The target is a helix-turn-helix domain-containing protein, and the binder is a nanobody.

Target, numbered sequentially: MEYKDDDYLTTQQVAEKFSIHAQTVYRRRKAMELFPQFKSGIFMNGRRFRYKEIRDFMQFVNTPEYKQELKKRQSVIK

Starting nanobody, also numbered sequentially along the chain: QVQLQESGGGLVQAGGSLRLSCAASGSTNSDQPWGWYRQAPGKQREFVAISFISTPVLAGSVKGRFTISRDNAKNTVYLQMNSLEPEDTAVYYCNVRLGGVQYWGQGTQVTVSA

Co-folded model of the target and the binder:
Amino acid sequence: MEYKDDDYLTTQQVAEKFSIHAQTVYRRRKAMELFPQFKSGIFMNGRRFRYKEIRDFMQFVNTPEYKQELKKRQSVIK
Amino acid sequence: QVQLQESGGGLVQAGGSLRLSCAASGSTNSDQPWGWYRQAPGKQREFVAISFISTPVLAGSVKGRFTISRDNAKNTVYLQMNSLEPEDTAVYYCNVRLGGVQYWGQGTQVTVSA
Repeated sequence: MEYKDDDYLTTQQVAEKFSIHAQTVYRRRKAMELFPQFKSGIFMNGRRFRYKEIRDFMQFVNTPEYKQELKKRQSVIK
Repeated sequence: QVQLQESGGGLVQAGGSLRLSCAASGSTNSDQPWGWYRQAPGKQREFVAISFISTPVLAGSVKGRFTISRDNAKNTVYLQMNSLEPEDTAVYYCNVRLGGVQYWGQGTQVTVSA
């Protein structure tokens, strides 16, 4: 299914679009909350995702910089 | 295939601003991640910023001071650097990721004096 930038997706729609399990969508949402530019795409307490942010986040997770930045941000919080 | 040309580096006093540009020639599209890295003397190259299709990511160390933007019509990415500190002194490199291959510019020197 093809989505547009400002479409809002449920967890199930994200899971289907990116061929991942719902538990993986939950982990992606938790990680997105550590990146302000991606956090702005999370709505309804994590029950809706704006397509452009989740699409771009799925690209970001495939880079080495993702793990480096995630680790840094997790250590600052805790 | 892709050639990157950086510009905008120089000497600036602490608290000042610089705007770096990186123009690409060759085959490009709007889907490629474009980014900036930097390397200070005696340190490893570090990530500064990446622009995905619609969403920028900045390293925590430059959050709130730097912004990255793209002008796809000009095949150019920009790094706006504000509130510069001496610790920002480095050679700044432009990077593009195309087909699993990274292309690098030759670097532009940024020097921030106290």

Every structure and binding effect below was computed, not measured; the effects are plausible, but they remain predictions.

Step 1 tested the mutation V57Q in CDR2, with the starting nanobody as the reference. The result was a large predicted loss, so the reference kept Val57. In the reference, Val57 lay against two aromatic side chains of the target, Phe38 and Phe60. With Gln57 the model gave no dependable placement of the binder, so its new contacts are unknown. A likely reason is polarity: glutamine carries an amide into a spot where valine offered the phenylalanines a purely nonpolar surface.

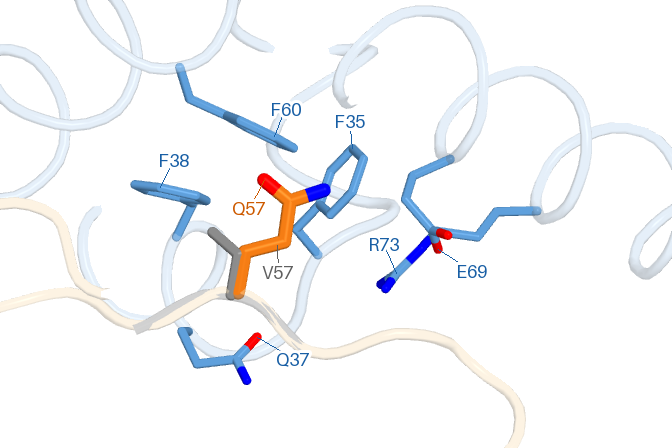
V57Q laid onto the earlier design's pose, with the old side chain in gray, the new one in orange and target residues including Phe38 and Phe60 in blue. In every panel, a dashed line is a polar contact in that particular model; the text follows the consensus of the predictions, so the two can differ.

Step 2 tested R97V in CDR3. It is predicted to weaken binding severely, and Arg97 stayed in the reference. Arg97 had formed a salt bridge with the target's Glu65. Valine is uncharged and cannot replace that pairing, which probably accounts for much of the loss. The variant's own pose was too uncertain to show what Val97 did instead.

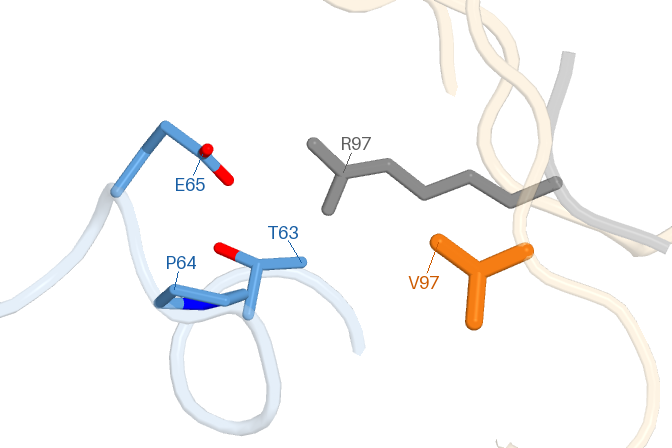
R97V near the target's Thr63, Pro64 and Glu65.

Step 3 tested A59G, at the end of CDR2. Predicted binding was essentially unchanged, and the reference was not replaced. Ala59 had only grazed the target's Glu69, and Gly59 did the same. Elsewhere, the binder's Ile50 lost its packing against Glu65, with no visible cost. Since the mutation removed just one methyl group from a residue at the margin of the contact, a neutral result is unsurprising.

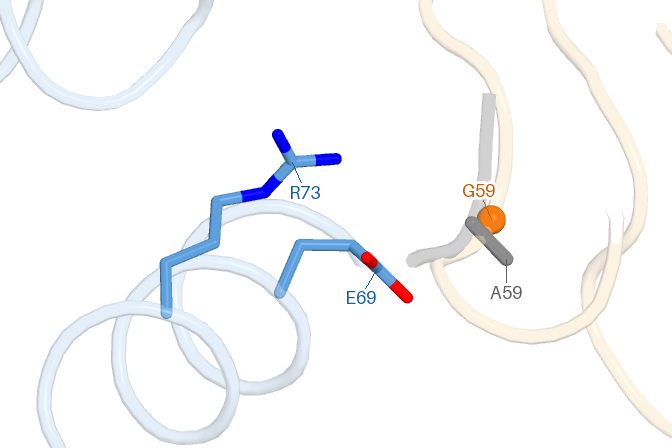
A59G near the target's Glu69 and Arg73.

Step 4 tested I53L in CDR2. This brought a predicted loss, smaller than those at Val57 and Arg97, and Ile53 was retained. Ile53 had packed against the target's Arg55; the pose with Leu53 was not reliable enough to read. The two side chains are equally nonpolar and have the same number of atoms, so the difference probably lies in their branching and shape.

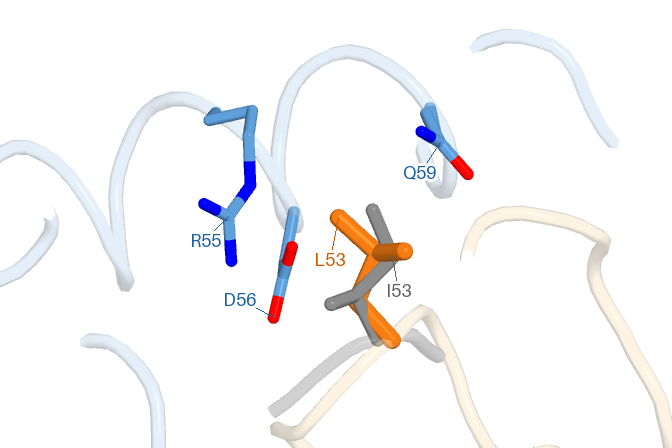
I53L near the target's Arg55, Asp56 and Gln59.

Step 5 combined three mutations: F52S and T55D in CDR2, and R97Y in CDR3. Together they gave a large predicted loss, and the reference stood. Phe52 had covered the target's Asp56, Gln59, Phe60 and Thr63. Thr55 had touched Gln37, Phe38 and Asp56, with hydrogen bonds to Asp56 from both its backbone and its side chain. Arg97 had paired with Glu65. No trustworthy pose emerged for the triple variant. One plausible contributor is charge, since Asp55 would bring a negative group toward the target's own Asp56, but the step cannot separate the three mutations.

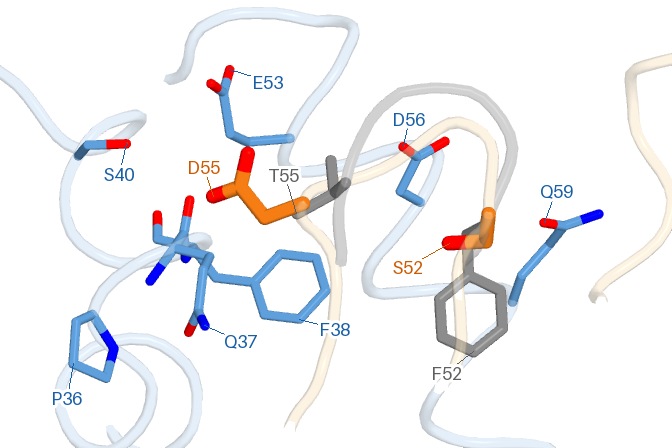
T55D and F52S laid onto the earlier design's pose, near target residues including Phe38, Asp56 and Gln59.

Step 6 combined F52L, I53T and P56T, all in CDR2. The set is predicted to strengthen binding, and all three mutations entered the reference. Leu52 still covered the target's Asp56, Gln59 and Phe60, exchanging Thr63 for Phe38. Thr53 kept its packing on Arg55 and added hydrogen bonds to Gln59 through both backbone and side chain. Pro56 had only brushed Gln37, whereas Thr56 formed a backbone hydrogen bond to it. The binder's Pro33 also gained contact with Thr63, while Ile50 no longer packed on Glu65. The added hydrogen bonds may explain the gain, though no single mutation can claim it.

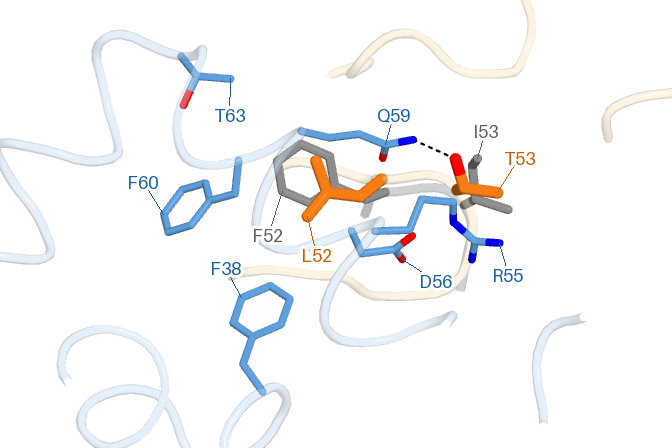
F52L and I53T near target residues including Phe38, Arg55, Gln59 and Phe60.

Step 7 combined I50A and S54N in CDR2 with R97Q in CDR3. It produced a large predicted loss, and none of the three was kept. In the reference, Ile50 packed on the target's Phe60 and Thr63, Ser54 hydrogen-bonded to Arg55 and Asp56, and Arg97 rested on Pro64. The variant's pose could not be trusted, so the fate of these contacts is unknown. Alanine is much smaller than isoleucine and would offer Phe60 less nonpolar surface, which may have contributed.

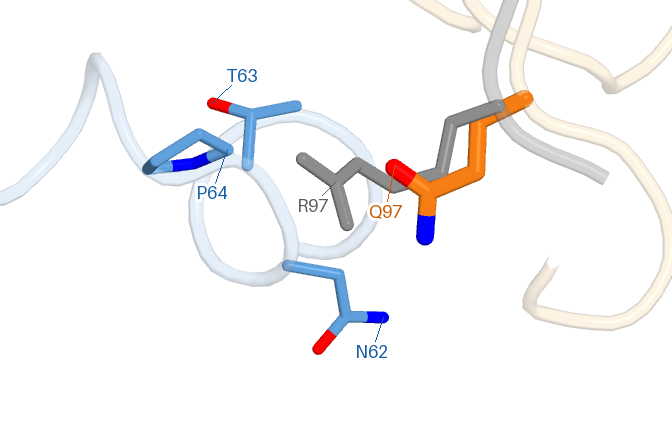
R97Q laid onto the earlier design's pose, near the target's Asn62, Thr63 and Pro64.

Step 8 tested D31S in CDR1. The outcome was a predicted gain, and Ser31 joined the reference. The contacts do not explain it. Asp31 had made a hydrogen bond to the target's Gln59 through its backbone, and Ser31 made the same one. Two other contacts even disappeared: the binder's Pro33 on Thr63, and its Thr55 on Gln37. The mutation removed a negative charge, but nothing in the modelled interface shows why that should help.

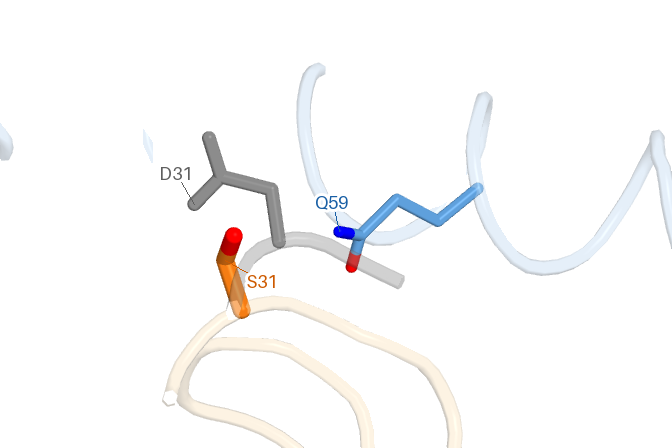
D31S near the target's Gln59.

Step 9 combined S31A in CDR1 with T56Y and V57P in CDR2. Binding is predicted to weaken, and the reference was left as it was. Ala31 and Tyr56 each lost a backbone hydrogen bond, to the target's Gln59 and Gln37 respectively, and merely skimmed those residues. Pro57, by contrast, still packed on Phe38 and Phe60, as Val57 had. The two missing hydrogen bonds are a reasonable explanation, but the step does not show which mutation mattered most.

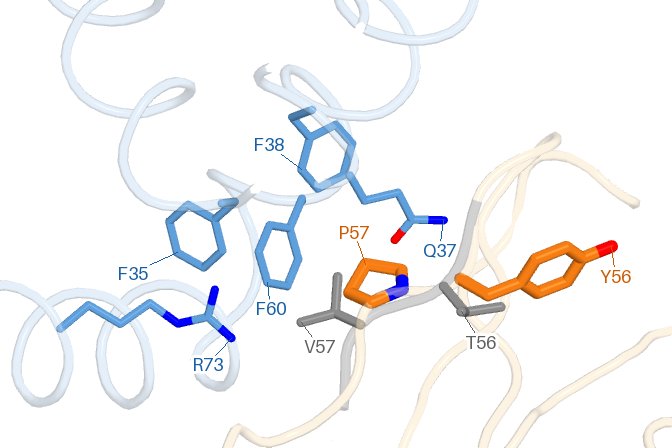
V57P and T56Y near target residues including Gln37, Phe38 and Phe60.

Step 10 combined I50N, T55V and A59P, all in CDR2. A large predicted loss followed, so the reference carried on without them. Ile50 had been packing on the target's Phe60, Thr55 had held Asp56 with backbone and side-chain hydrogen bonds, and Ala59 had just reached Glu69. The model did not settle on a pose for the variant. Polarity may be part of the answer: Asn50 is a poor match for Phe60, while Val55 has no hydroxyl with which to bond Asp56. The separate contributions remain unknown.

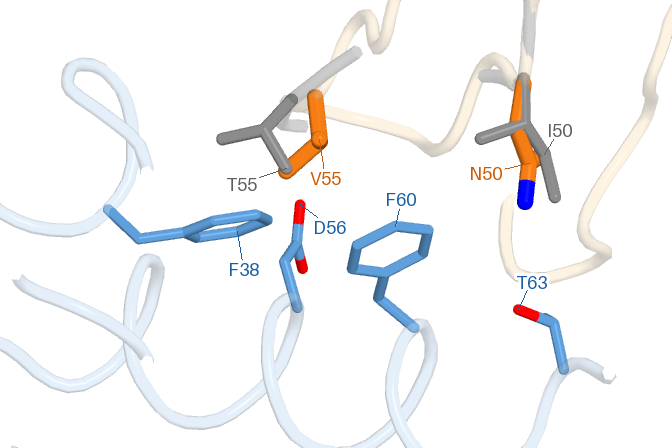
T55V and I50N laid onto the earlier design's pose, near the target's Phe38, Asp56, Phe60 and Thr63.

Step 11 combined S31F in CDR1 with L52Q and T56L in CDR2. This too was a large predicted loss, and the reference did not change. Leu52 had sat among the target's Phe38, Asp56, Gln59 and Phe60, while Ser31 and Thr56 had contributed backbone hydrogen bonds to Gln59 and Gln37. The new pose was too doubtful to interpret. Gln52 would place a polar amide near two phenylalanines, a possible cause that the other two mutations keep from being tested cleanly.

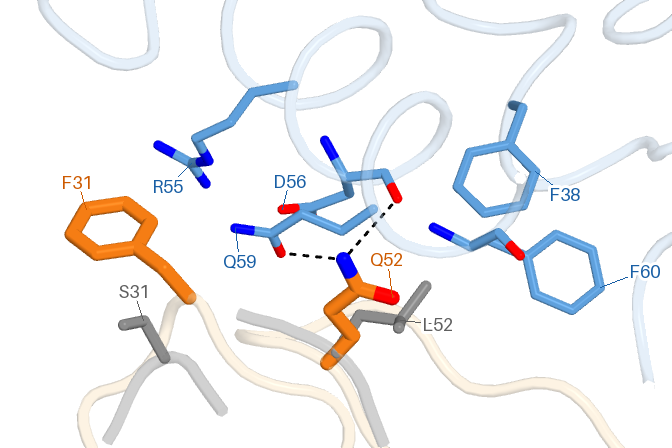
L52Q and S31F near target residues including Phe38, Gln59 and Phe60.

Step 12 combined L52F and S54T in CDR2 with R97N in CDR3. The set is predicted to weaken binding greatly, and the reference held. Phe52 regained Thr63 but gave up Phe38. Thr54 kept all of Ser54's hydrogen bonds to the target's Arg55 and Asp56. The sharpest change was at position 97: Arg97 had packed on Thr63 and Pro64 and formed a salt bridge with Glu65, whereas Asn97 had no lasting contact with the target. Ile50 also lost Phe60. The missing positive charge opposite Glu65 is the likeliest reason, though not an isolated one.

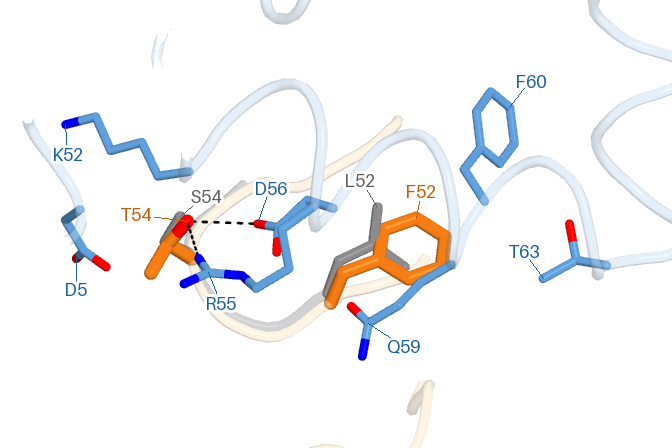
L52F and S54T near target residues including Phe38, Arg55, Asp56 and Thr63.

Step 13 combined T53D and L58F in CDR2 with R97N in CDR3. A predicted loss resulted, and the reference again stayed put. Asp53 preserved the hydrogen bonds to the target's Gln59 and gained a salt bridge with Arg55, but it also came close to the like-charged Asp56. Phe58 lost Leu58's light touch on Glu69 and Arg73, and Asn97 reached only the edge of Asn62. Elsewhere, Ile50 lost Phe60, and Ser54 and Thr55 each lost a hydrogen bond. The absent Arg97–Glu65 pairing probably counted against the variant, but its share cannot be measured here.

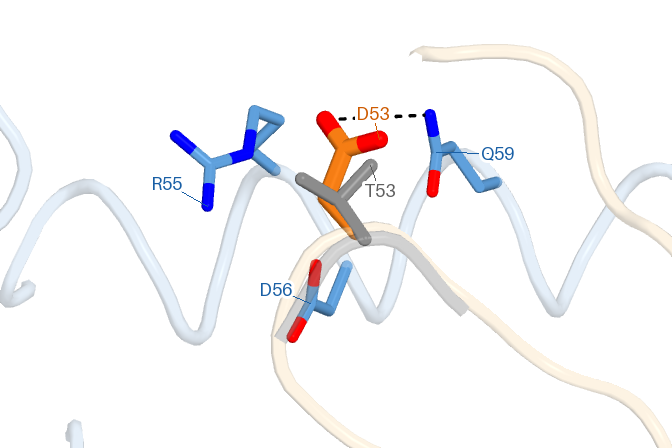
T53D near the target's Arg55, Asp56 and Gln59.

Step 14 tested I50P in CDR2. It caused a large predicted loss, and Ile50 remained. Ile50 had packed on the target's Phe60, and the variant gave no pose firm enough to compare. Proline is nonpolar too, so polarity is not the issue. Its smaller, rigid ring, which restricts the backbone, is a more likely culprit.

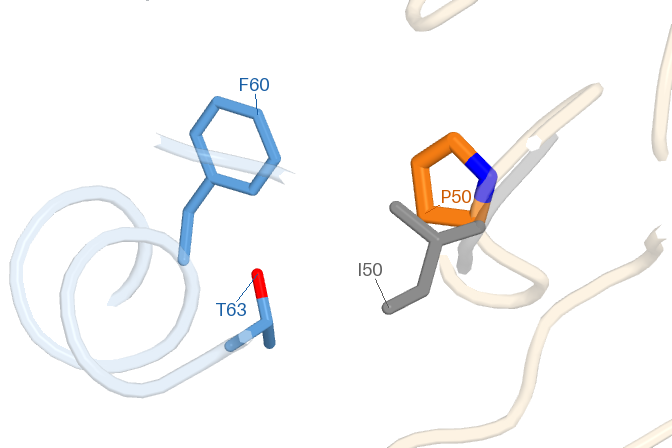
I50P laid onto the earlier design's pose, near the target's Phe60 and Thr63.

Step 15 tested T53I, restoring the starting residue at that CDR2 position. The change brought a predicted loss, and the reference kept Thr53. Ile53 still packed on the target's Arg55, added packing on Gln59 and retained the backbone hydrogen bond there; the binder's Pro33 also came to rest on Gln59. What vanished was the side-chain hydrogen bond to Gln59. Isoleucine has no polar group to make it, which probably explains the loss.

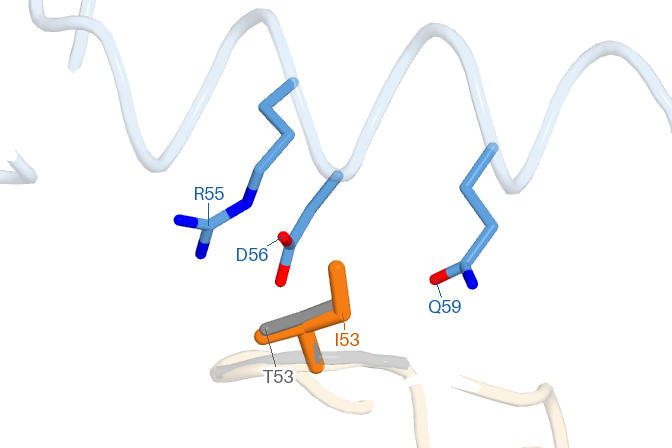
T53I near the target's Arg55, Asp56 and Gln59.

Step 16 combined S54E in CDR2 with R97Q and Q102K in CDR3. Together they gave a predicted gain, and all three were taken into the reference. Glu54 kept the backbone hydrogen bond to the target's Asp56 and packed on Lys52, but it lost Ser54's side-chain hydrogen bonds and sat near the like-charged Asp5. Gln97 gave up the salt bridge with Glu65, yet its side chain hydrogen-bonded to the backbone of Asn62 and it still packed on Thr63. Lys102, replacing a glutamine without steady contact, packed on Pro64 and formed a new salt bridge with Glu65. That transfer of positive charge from position 97 to 102 may be why losing Arg97 was tolerated here, although the three effects were not separated.

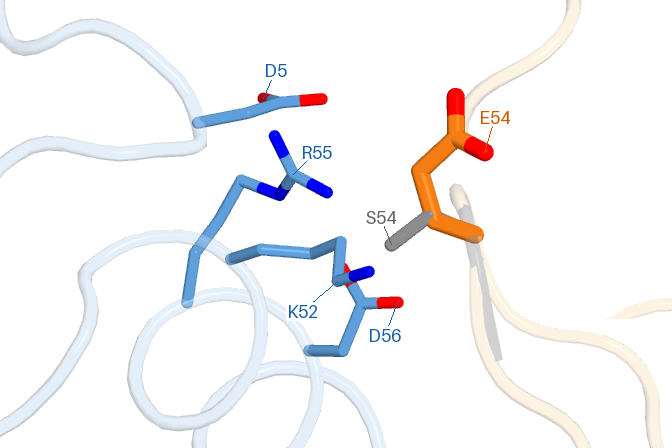
S54E near the target's Asp5, Lys52, Arg55 and Asp56.

The best design overall was the reference after step 16, with a large predicted gain over the starting nanobody. It carries D31S, F52L, I53T, S54E, P56T, R97Q and Q102K: QVQLQESGGGLVQAGGSLRLSCAASGSTNSSQPWGWYRQAPGKQREFVAISLTETTVLAGSVKGRFTISRDNAKNTVYLQMNSLEPEDTAVYYCNVQLGGVKYWGQGTQVTVSA

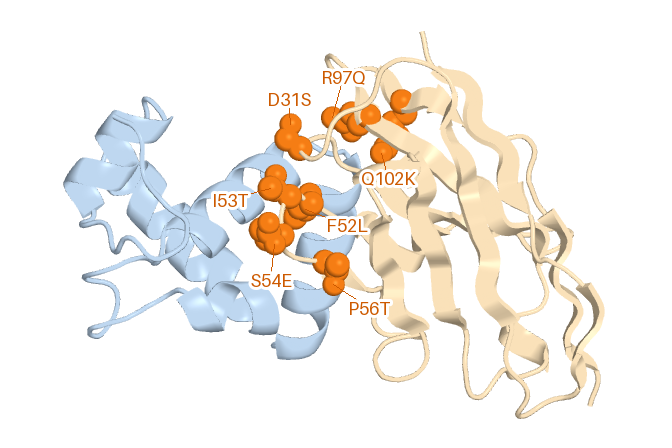
The whole final complex, with the target in pale blue, the binder in pale orange and the side chains that differ from the start as orange spheres.

For this target, the predictions favor a CDR2 that sets nonpolar side chains against Phe38 and Phe60. Position 57 suited valine, and glutamine alone was costly. Position 50 favored isoleucine: proline failed alone, while alanine and asparagine failed only in company. Leucine at 52 arrived with a gain, and serine, glutamine and a return to phenylalanine all appeared in losing sets.

Around that patch, the predictions favor small polar residues that can hydrogen-bond. Thr53 was better than isoleucine when tested alone, apparently through Gln59. Thr55 bonded Asp56, and sets replacing it with aspartate or valine lost. Thr56 offered a backbone hydrogen bond to Gln37, but its own value was never isolated. At 31, serine improved on aspartate for reasons the contacts leave open. Glu54 came with a gain, despite its closeness to Asp5, so its merit is uncertain.

Glu65 appears to want a positive charge opposite it, from Arg97 or, with Gln97 beside it, from Lys102. What the predictions advise against is leaving Glu65 unpaired, putting polar groups against the phenylalanines, or placing proline at position 50. Position 59 seems forgiving of glycine, while Tyr37 and Phe47, which also contact Glu65, were never varied.